# Shaping a nanobody against a RelE/ParE family toxin

The target was a type II toxin-antitoxin system RelE/ParE family toxin from Capnocytophaga: MDTLKIVWLPQARIQFHEIITYWAEELESVSYVQKIREDVQRVLEILKFSPRIGRTVEDTNEEVRRVTILRNYSIFYKWVEDYHEIQIIAFWDNRNDPNKLDLSY

The starting binder was a nanobody of 118 residues: EVQLVESGGGLVQAGGSLRLSCAASGSIIGIGLNRWYRQAPGKQRELVASIFSSGRKKYVDSVKGRFTISRDNAENTLYLQMNSLKPEDTAVYYCWDLNAFILSDDYWGQGTQVTVSS

In silico complex, binder last:
């Protein structure tokens, strides 16, 4: 068990799907949606070996970390060592109202 | 994993009609976003028609009034009815499902050839 397991929590799954759906419906080309998917996958593969690359998020007892994707999106995650997991707790469009972001997982 | 298979292409005279079908080997997940694309030789793949989660439909200008996208969720099938076909409609046609696209690294398959003779 040399790599960590990626687990998408329900909020993050919904947020990711909503963002992907929005752009898929707005754009005729698939290239941007594909780029988001590819960059997300690249970061998740890195997190499996290097869970501390994300910056710690203030006011989360240093439990939540953040990695930015395409400058416009953030992956918020926890590294849960006891379960050998990285839990994806939010997928966020950084242009949204930050007061609506819920990291209390 | 969902696989999509296009069919219904063929050789047809200008002014004729064809109905393309797209069957999924699983299900077309939900009633989300589906599309048809086409690619003529030496050109980039282009959008032809979309059907949105709301049921709203959108078409590229060159096919408006001639093509109709539809789906049958009970049969898990996407359709493209093509009427008043023109030689410039000659291309390989591909169906597209957002959820299948997200899940696959190598999404685009063989498509179905449509050839319109004048």
């Amino acid at each position: 068990m040399d790599t960590l397991k990626i687990v998408w929590l329900p909020q993050a799954r919904i947020q990711f799907h909503e963002i992907i759906t929005y752009w898929a419906e707005e754009l005729e080309s698939v290239s941007y949606v594909q780029k988001i998917r590819e960059d997300v996958q690249r970061v998740l593969e890195i997190l499996k070996f290097s869970p501390r690359i994300g910056r710690t998020v203030e006011d989360t007892n240093e439990e939540v970390r953040r990695v930015t994707i395409l400058r416009n999106y953030s992956i918020f995650y926890k590294w849960v060592e006891d379960y050998h997991e990285i839990q994806i707790i939010a997928f966020w469009d950084n242009r949204n109202d930050p007061n609506k972001l819920d990291l209390s997982y | 994993e969902v696989q999509l298979v296009e069919s219904g292409g063929g050789l047809v005279q200008a002014g004729g009609s064809l109905r393309l079908s797209c069957a999924a080997s699983g299900s077309i997940i939900g009633i989300g976003l589906n599309r048809w694309y086409r690619q003529a030789p030496g050109k980039q793949r282009e959008l032809v028609a979309s059907i949105f989660s709301s049921g709203r439909k959108k078409y590229v200008d060159s096919v408006k009034g001639r093509f109709t996208i539809s789906r049958d969720n009970a049969e898990n099938t996407l359709y493209l009815q093509m009427n008043s076909l023109k030689p410039e409609d000659t291309a390989v046609y591909y169906c597209w499902d957002l959820n299948a696209f997200i899940l696959s690294d190598d999404y685009w398959g063989q498509g179905t050839q449509v050839t319109v003779s004048s």

The site was mostly helical, taking in the toxin's R13, F16, H17, I20, T21, A24, E25, V30, V33, Q34 and R37, along with W8 on a strand and E28 in a loop. Numbering runs sequentially along each chain, with no antibody scheme, and all mutations were in the nanobody. Nothing here was measured: the structures and outcomes are all computed predictions.

## CDR3 and the toxin's helices

The first mutant combined I31L in CDR1 with F101Y/L103F in CDR3. The old residues had no contacts to assign, since the starting nanobody could not be placed reliably on the toxin. With these mutations the predicted interaction was reinforced, and the mutant became the running best.

Y101 lay against the toxin's V33, Q34 and R37, with a backbone hydrogen bond to R37. F103 met R13, F16 and H17, while L31 only grazed H17 and T21. The two rings plausibly gave CDR3 a broad surface to rest on the helices, though no single mutation can take the credit.

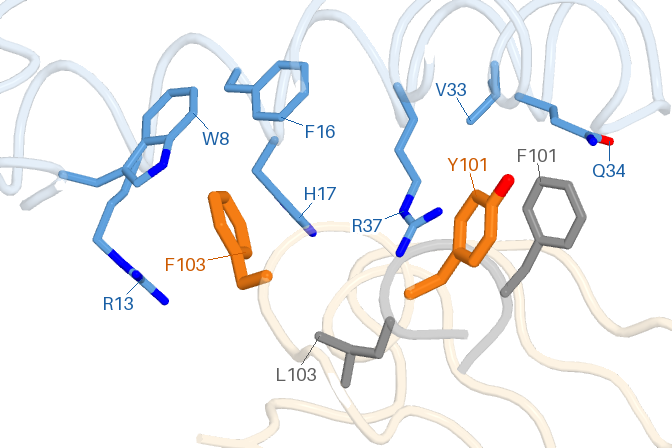
F101Y/L103F near the toxin's R13, F16, V33 and R37, with old side chains in gray, new ones in orange and toxin residues in blue. Dashes in these pictures mark polar contacts in a single prediction; only those that persist from model to model count as bonds in the text.

Next came S53K/N99Q. In CDR2, S53 had hydrogen-bonded to the toxin's E25, and in CDR3, N99 had rested against H17. The outcome for predicted binding was a large improvement, and both mutations were kept.

K53 now leaned on the toxin's T21, its neighbour S54 took up hydrogen bonding to E25, and Q99 stayed on H17. CDR2 may have found a better seat, or the longer glutamine may have fitted H17 better.

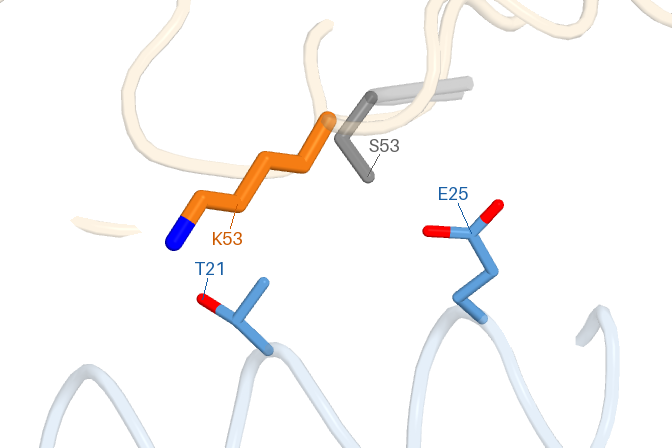
S53K beside the toxin's T21 and E25.

A100V/I102L changed an alanine with no lasting toxin contact and an isoleucine that touched F16, H17 and I20. In this mutant the modelled interaction was favoured, making it the new running best.

V100 still had no steady partner, and L102 covered the same patch as before. Elsewhere, the nanobody's S54 and S104 gained backbone hydrogen bonds to E25 and R37, respectively. Small changes of shape may have let the loops settle more closely.

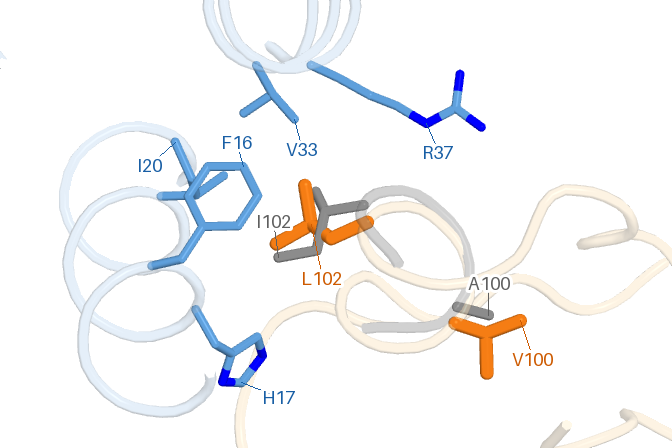
A100V/I102L with the toxin's F16, H17, I20, V33 and R37.

## The aromatic pair at 101 and 103

Y101R/F103W replaced both rings. In the running best, Y101 touched the toxin's V33 and R37, and F103 sat against W8, R13 and F16. Carrying these mutations, the nanobody was predicted to bind far more weakly, so they were dropped.

R101 found no stable partner, and W103 kept W8 and F16 but lost R13. The nanobody's L98 came off H17 and T21, and L102 moved from H17 to R37. A new salt bridge from D105 to the toxin's R37 apparently could not make up for the disturbed packing.

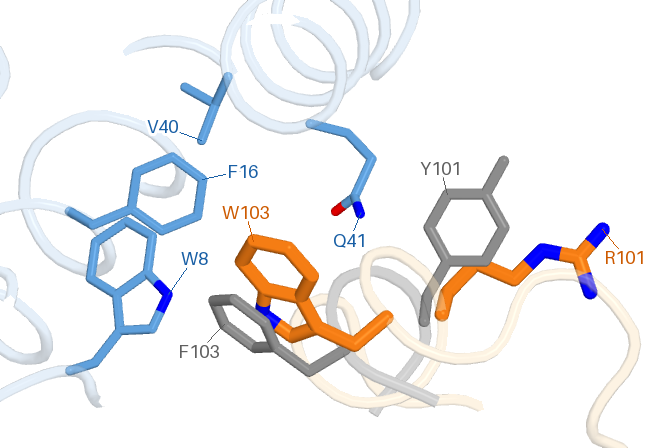
Y101R/F103W near the toxin's W8, F16, V40 and Q41, with the old binder laid onto the new pose.

I31L was reversed in L31I/F103Y, which also added a hydroxyl to the ring lying against the toxin's W8, R13 and F16. L31 had only brushed H17 and T21. Compared with the running best, the pair produced far looser predicted binding and was set aside.

No dependable binding arrangement emerged. A hydroxyl could be costly to bury beside W8 and F16, but there were no contacts to confirm this or to clear L31I.

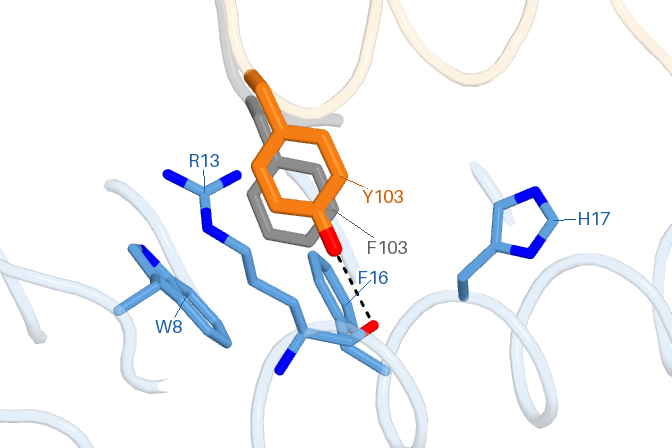
F103Y with the toxin's W8, R13, F16 and H17.

L31G/S54H/Y101F reached into all three loops. L31 had skimmed the toxin's H17 and T21, S54 had hydrogen-bonded to E25, and Y101 had rested on V33 and R37. These mutations badly undermined the computed interaction, and the running best stood.

F101 kept the tyrosine's contacts and added Q34, while G31 still grazed H17. The clearer damage was in CDR2, where H54 let go of E25 and F52 left A24. That suggests histidine was a poor substitute for the small serine.

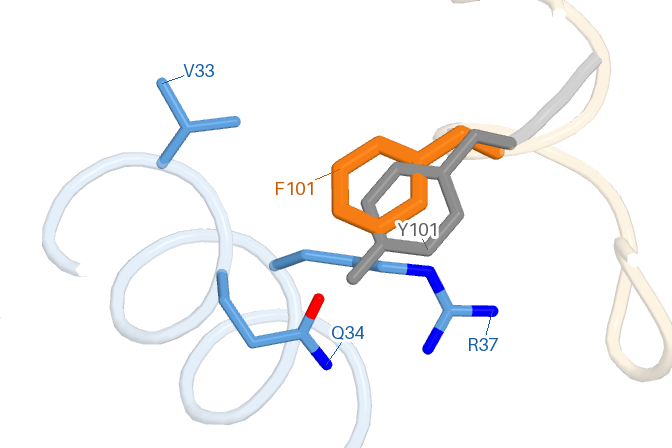
Y101F against the toxin's V33, Q34 and R37.

## The patch around H17

L98I/L102F altered two leucines that shared the toxin's H17 and I20, with L98 also reaching T21 and L102 reaching F16. The result was a decline in predicted binding, so both leucines stayed.

I98 held I20 and T21, and F102 touched F16 and R37, leaving neither on H17. Leucine's shape may fit this patch better than an earlier branch at 98 or a rigid ring at 102.

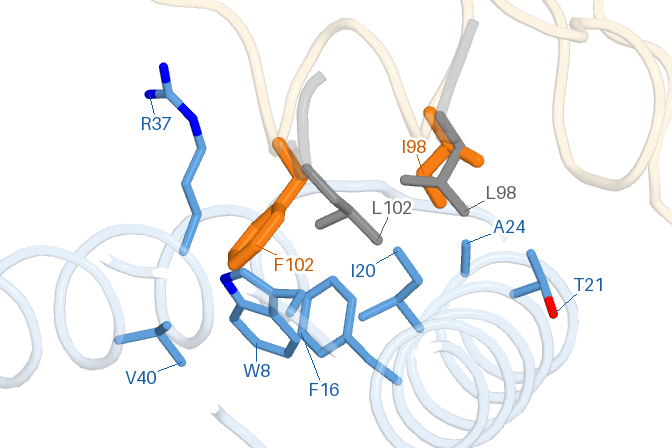
L98I/L102F among the toxin's F16, I20, T21 and R37.

In Q99F/F103Y, the outgoing glutamine had touched the toxin's H17, and the outgoing phenylalanine W8, R13 and F16. The modelled interaction was strongly disfavoured, and neither mutation was kept.

F99 remained on H17. Y103 hydrogen-bonded to R13 and H17 but left W8 and F16. The nanobody's L98 lost H17 and T21, and Y101 gave up V33 while gaining a hydrogen bond to Q34. The new polar contacts seem to have been a poor trade for hydrophobic packing.

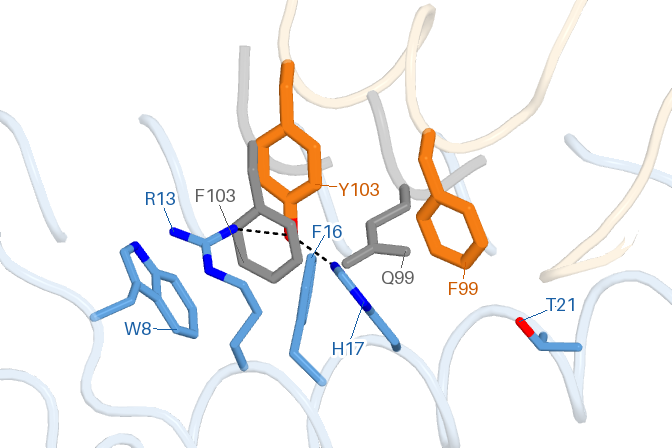
Q99F/F103Y with the toxin's W8, R13, F16, H17 and T21.

S54L/L98Y/Y101F replaced the serine bonded to the toxin's E25, the leucine on H17, I20 and T21, and the tyrosine on V33 and R37. With these, the nanobody formed a far weaker predicted interaction than the running best, which was retained.

The mutant could not be placed with any certainty, so contacts offer no explanation. Leucine cannot reproduce serine's side-chain hydrogen bond, and tyrosine may have been too bulky at 98.

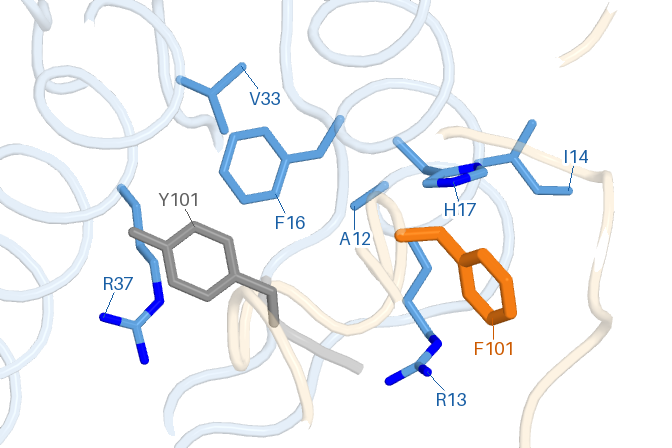
Y101F near the toxin's F16, H17, V33 and R37, with the mutant laid onto the earlier design's pose.

L98I/Q99N/S104I stayed within CDR3. L98 had covered the toxin's H17, I20 and T21, Q99 had touched H17, and S104 had made a backbone hydrogen bond to R37. Against the running best, the set gave much looser computed binding and was discarded.

Again the complex had no reliable arrangement. The result fits the earlier hints favouring leucine at 98 and glutamine at 99, but a branched residue at 104 could also have distorted the loop.

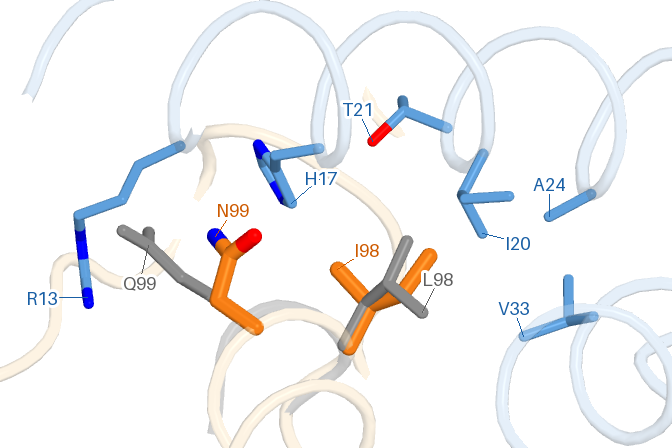
L98I/Q99N near the toxin's H17, I20 and T21, with the mutant laid onto the earlier design's pose.

## CDR1, CDR2 and the acidic edge

G32N/R56K changed a glycine that lightly touched the toxin's H17 and T21, and an arginine that formed a salt bridge with E28 and a hydrogen bond to the backbone of E25. The mutations undermined the predicted interaction and were not carried forward.

N32 gained a hydrogen bond to H17, and K53 gained one to E25. K56 kept the salt bridge but lost the bond to E25's backbone, perhaps because lysine lacks arginine's broad, forked tip. CDR3 also shifted, with L98 leaving H17 and Y101 leaving V33, so either mutation could be responsible.

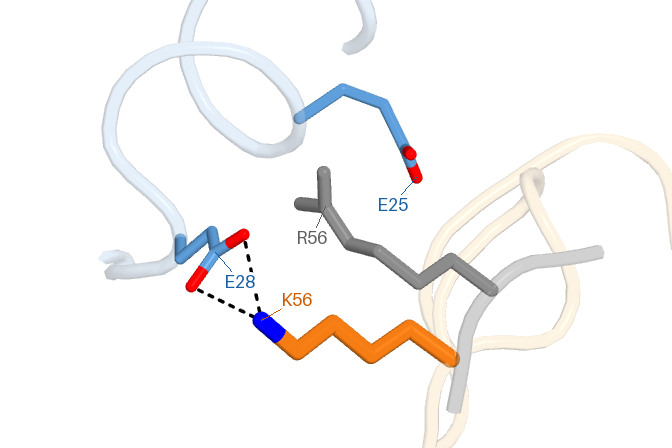
R56K beside the toxin's E25 and E28.

F52R/S54E put two charges into CDR2, where F52 had lain across the toxin's A24, E25 and E28 and S54 had bonded to E25. Predicted binding declined steeply, leaving the running best unchanged.

R52 touched E25 and formed a salt bridge with E26, but E54 had no lasting contact. The nanobody's R35 lost V30, K53 lost T21, and R56 lost its bond to E25. A glutamate facing E25 was probably repelled, and like histidine it may simply have been too large.

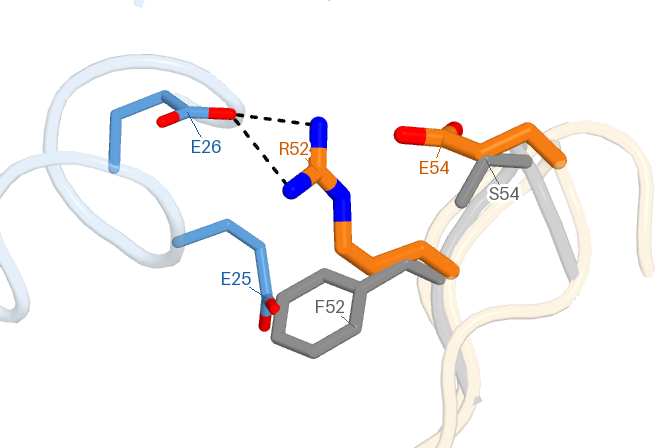
F52R/S54E near the toxin's E25 and E26, with the old binder laid onto the new pose.

## CDR1 and the hydrophobic contacts

L31G/F103G removed two side chains, one at the fringe of the toxin's H17 and T21 and one set against W8, R13 and F16. In this mutant the computed interaction was heavily disfavoured, and it was dropped.

No trustworthy pose remained. Losing the ring at 103 is the likelier cause, given how little L31 touched, although two new glycines could also have loosened the loops.

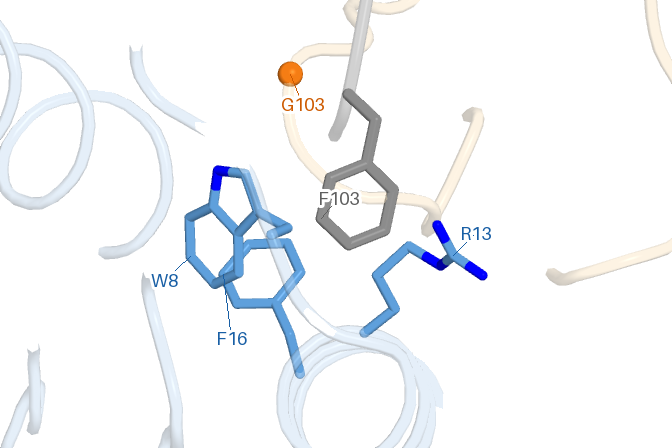
F103G with the toxin's W8, R13 and F16.

L31F/F52Y/L98D followed. L31 had grazed the toxin's H17 and T21, F52 had covered A24, E25 and E28, and L98 had rested on H17, I20 and T21. Carrying all three mutations, the nanobody roughly matched the running best in predicted binding but did not replace it.

F31 made no steady contact, and Y52 kept the phenylalanine's partners. D98 exchanged packing for hydrogen bonds to H17 and T21. Both have polar side chains, which may allow two ways of engaging them, though gains and losses among the mutations could also have cancelled.

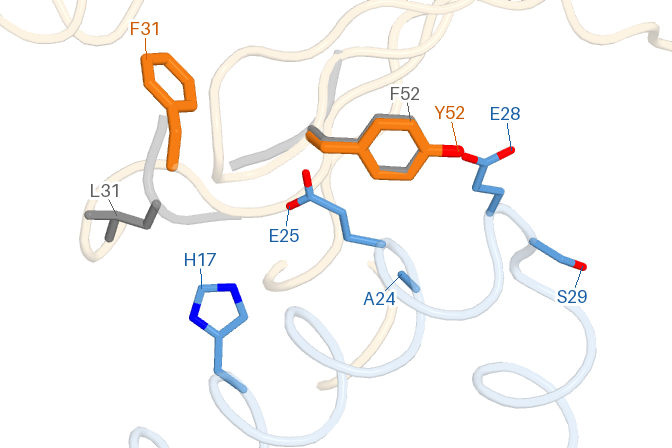
L31F/F52Y with the toxin's H17, A24, E25 and E28.

L31G/L102Y removed the side chain skimming the toxin's H17 and T21 and enlarged the one on F16, H17 and I20. Compared with the running best, this produced far looser modelled binding, and the pair was rejected.

G31 still brushed the same residues. Y102 kept F16 and I20 but swapped H17 for R37, as F102 had. Elsewhere L98 lost H17, Y101 lost V33, and R56 lost its bond to E25, suggesting that a ring at 102 pushed the interface out of register.

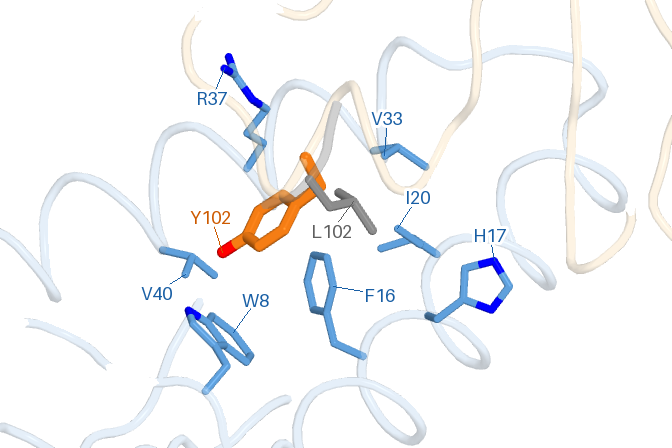
L102Y among the toxin's F16, H17, I20, V33 and R37.

L33F/L102I enlarged a CDR1 leucine that just reached the toxin's A24 and V30, and restored isoleucine where L102 met F16, H17 and I20. The predicted interaction was weakened, and the running best held.

F33 sat more fully on A24 and V30, the nanobody's W96 gained V30, and I102 kept the leucine's partners. However, F52 lost A24, and R56 lost its packing on E28 and its bond to E25. The larger ring may have crowded CDR2, though the isoleucine could have contributed.

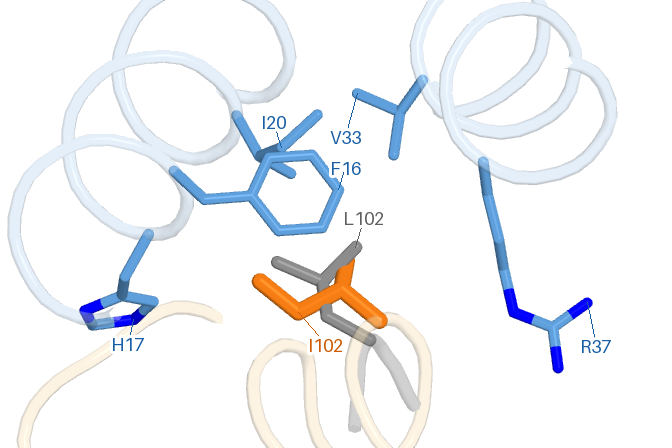
L102I with the toxin's F16, H17, I20, V33 and R37.

## The whole interface

The best design overall was the third mutant, which carried I31L/S53K/N99Q/A100V/F101Y/I102L/L103F and was predicted to bind far better than the start, with a confidently modelled interface.

Its sequence was: EVQLVESGGGLVQAGGSLRLSCAASGSIIGLGLNRWYRQAPGKQRELVASIFKSGRKKYVDSVKGRFTISRDNAENTLYLQMNSLKPEDTAVYYCWDLQVYLFSDDYWGQGTQVTVSS

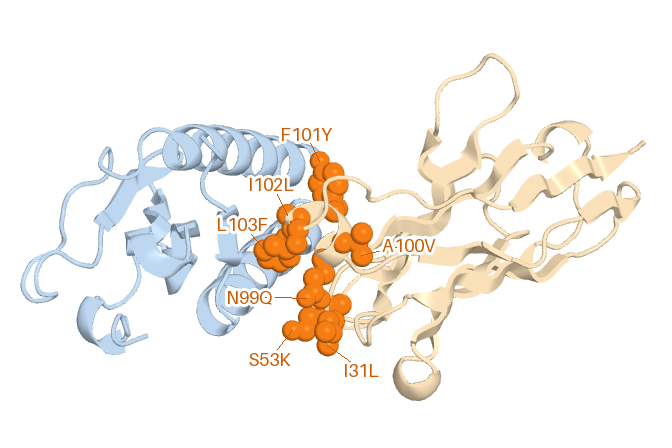
The final complex, with the toxin in pale blue, the nanobody in pale orange and the side chains that differ from the start as orange spheres.

On the toxin's helices, the predictions favour a closely fitted, largely hydrophobic CDR3. That means phenylalanine at 103 against W8, R13 and F16, leucine at 102 on F16, H17 and I20, and an aromatic ring at 101 along V33 and R37. The toxin's R37 is also held by backbone hydrogen bonds with Y101 and S104 and by packing from Y107. Glutamine at 99 and leucine at 98 cover H17, although aspartate at 98 was tolerated in one combination.

At the acidic edge, they favour a CDR2 with a ring at 52, a small serine at 54 to bond with the toxin's E25, and positive side chains, R56 and K58, to pair with E28. The nanobody's K53 on T21 and R35 on V30 complete the interface.

The predictions argue against rings at 102, tyrosine, tryptophan or glycine at 103, arginine at 101, and bulky or acidic residues at 54. Each was tried only alongside other mutations, so these preferences are inferences. Most broadly, a new hydrogen bond or salt bridge tended not to pay when existing packing was lost with it.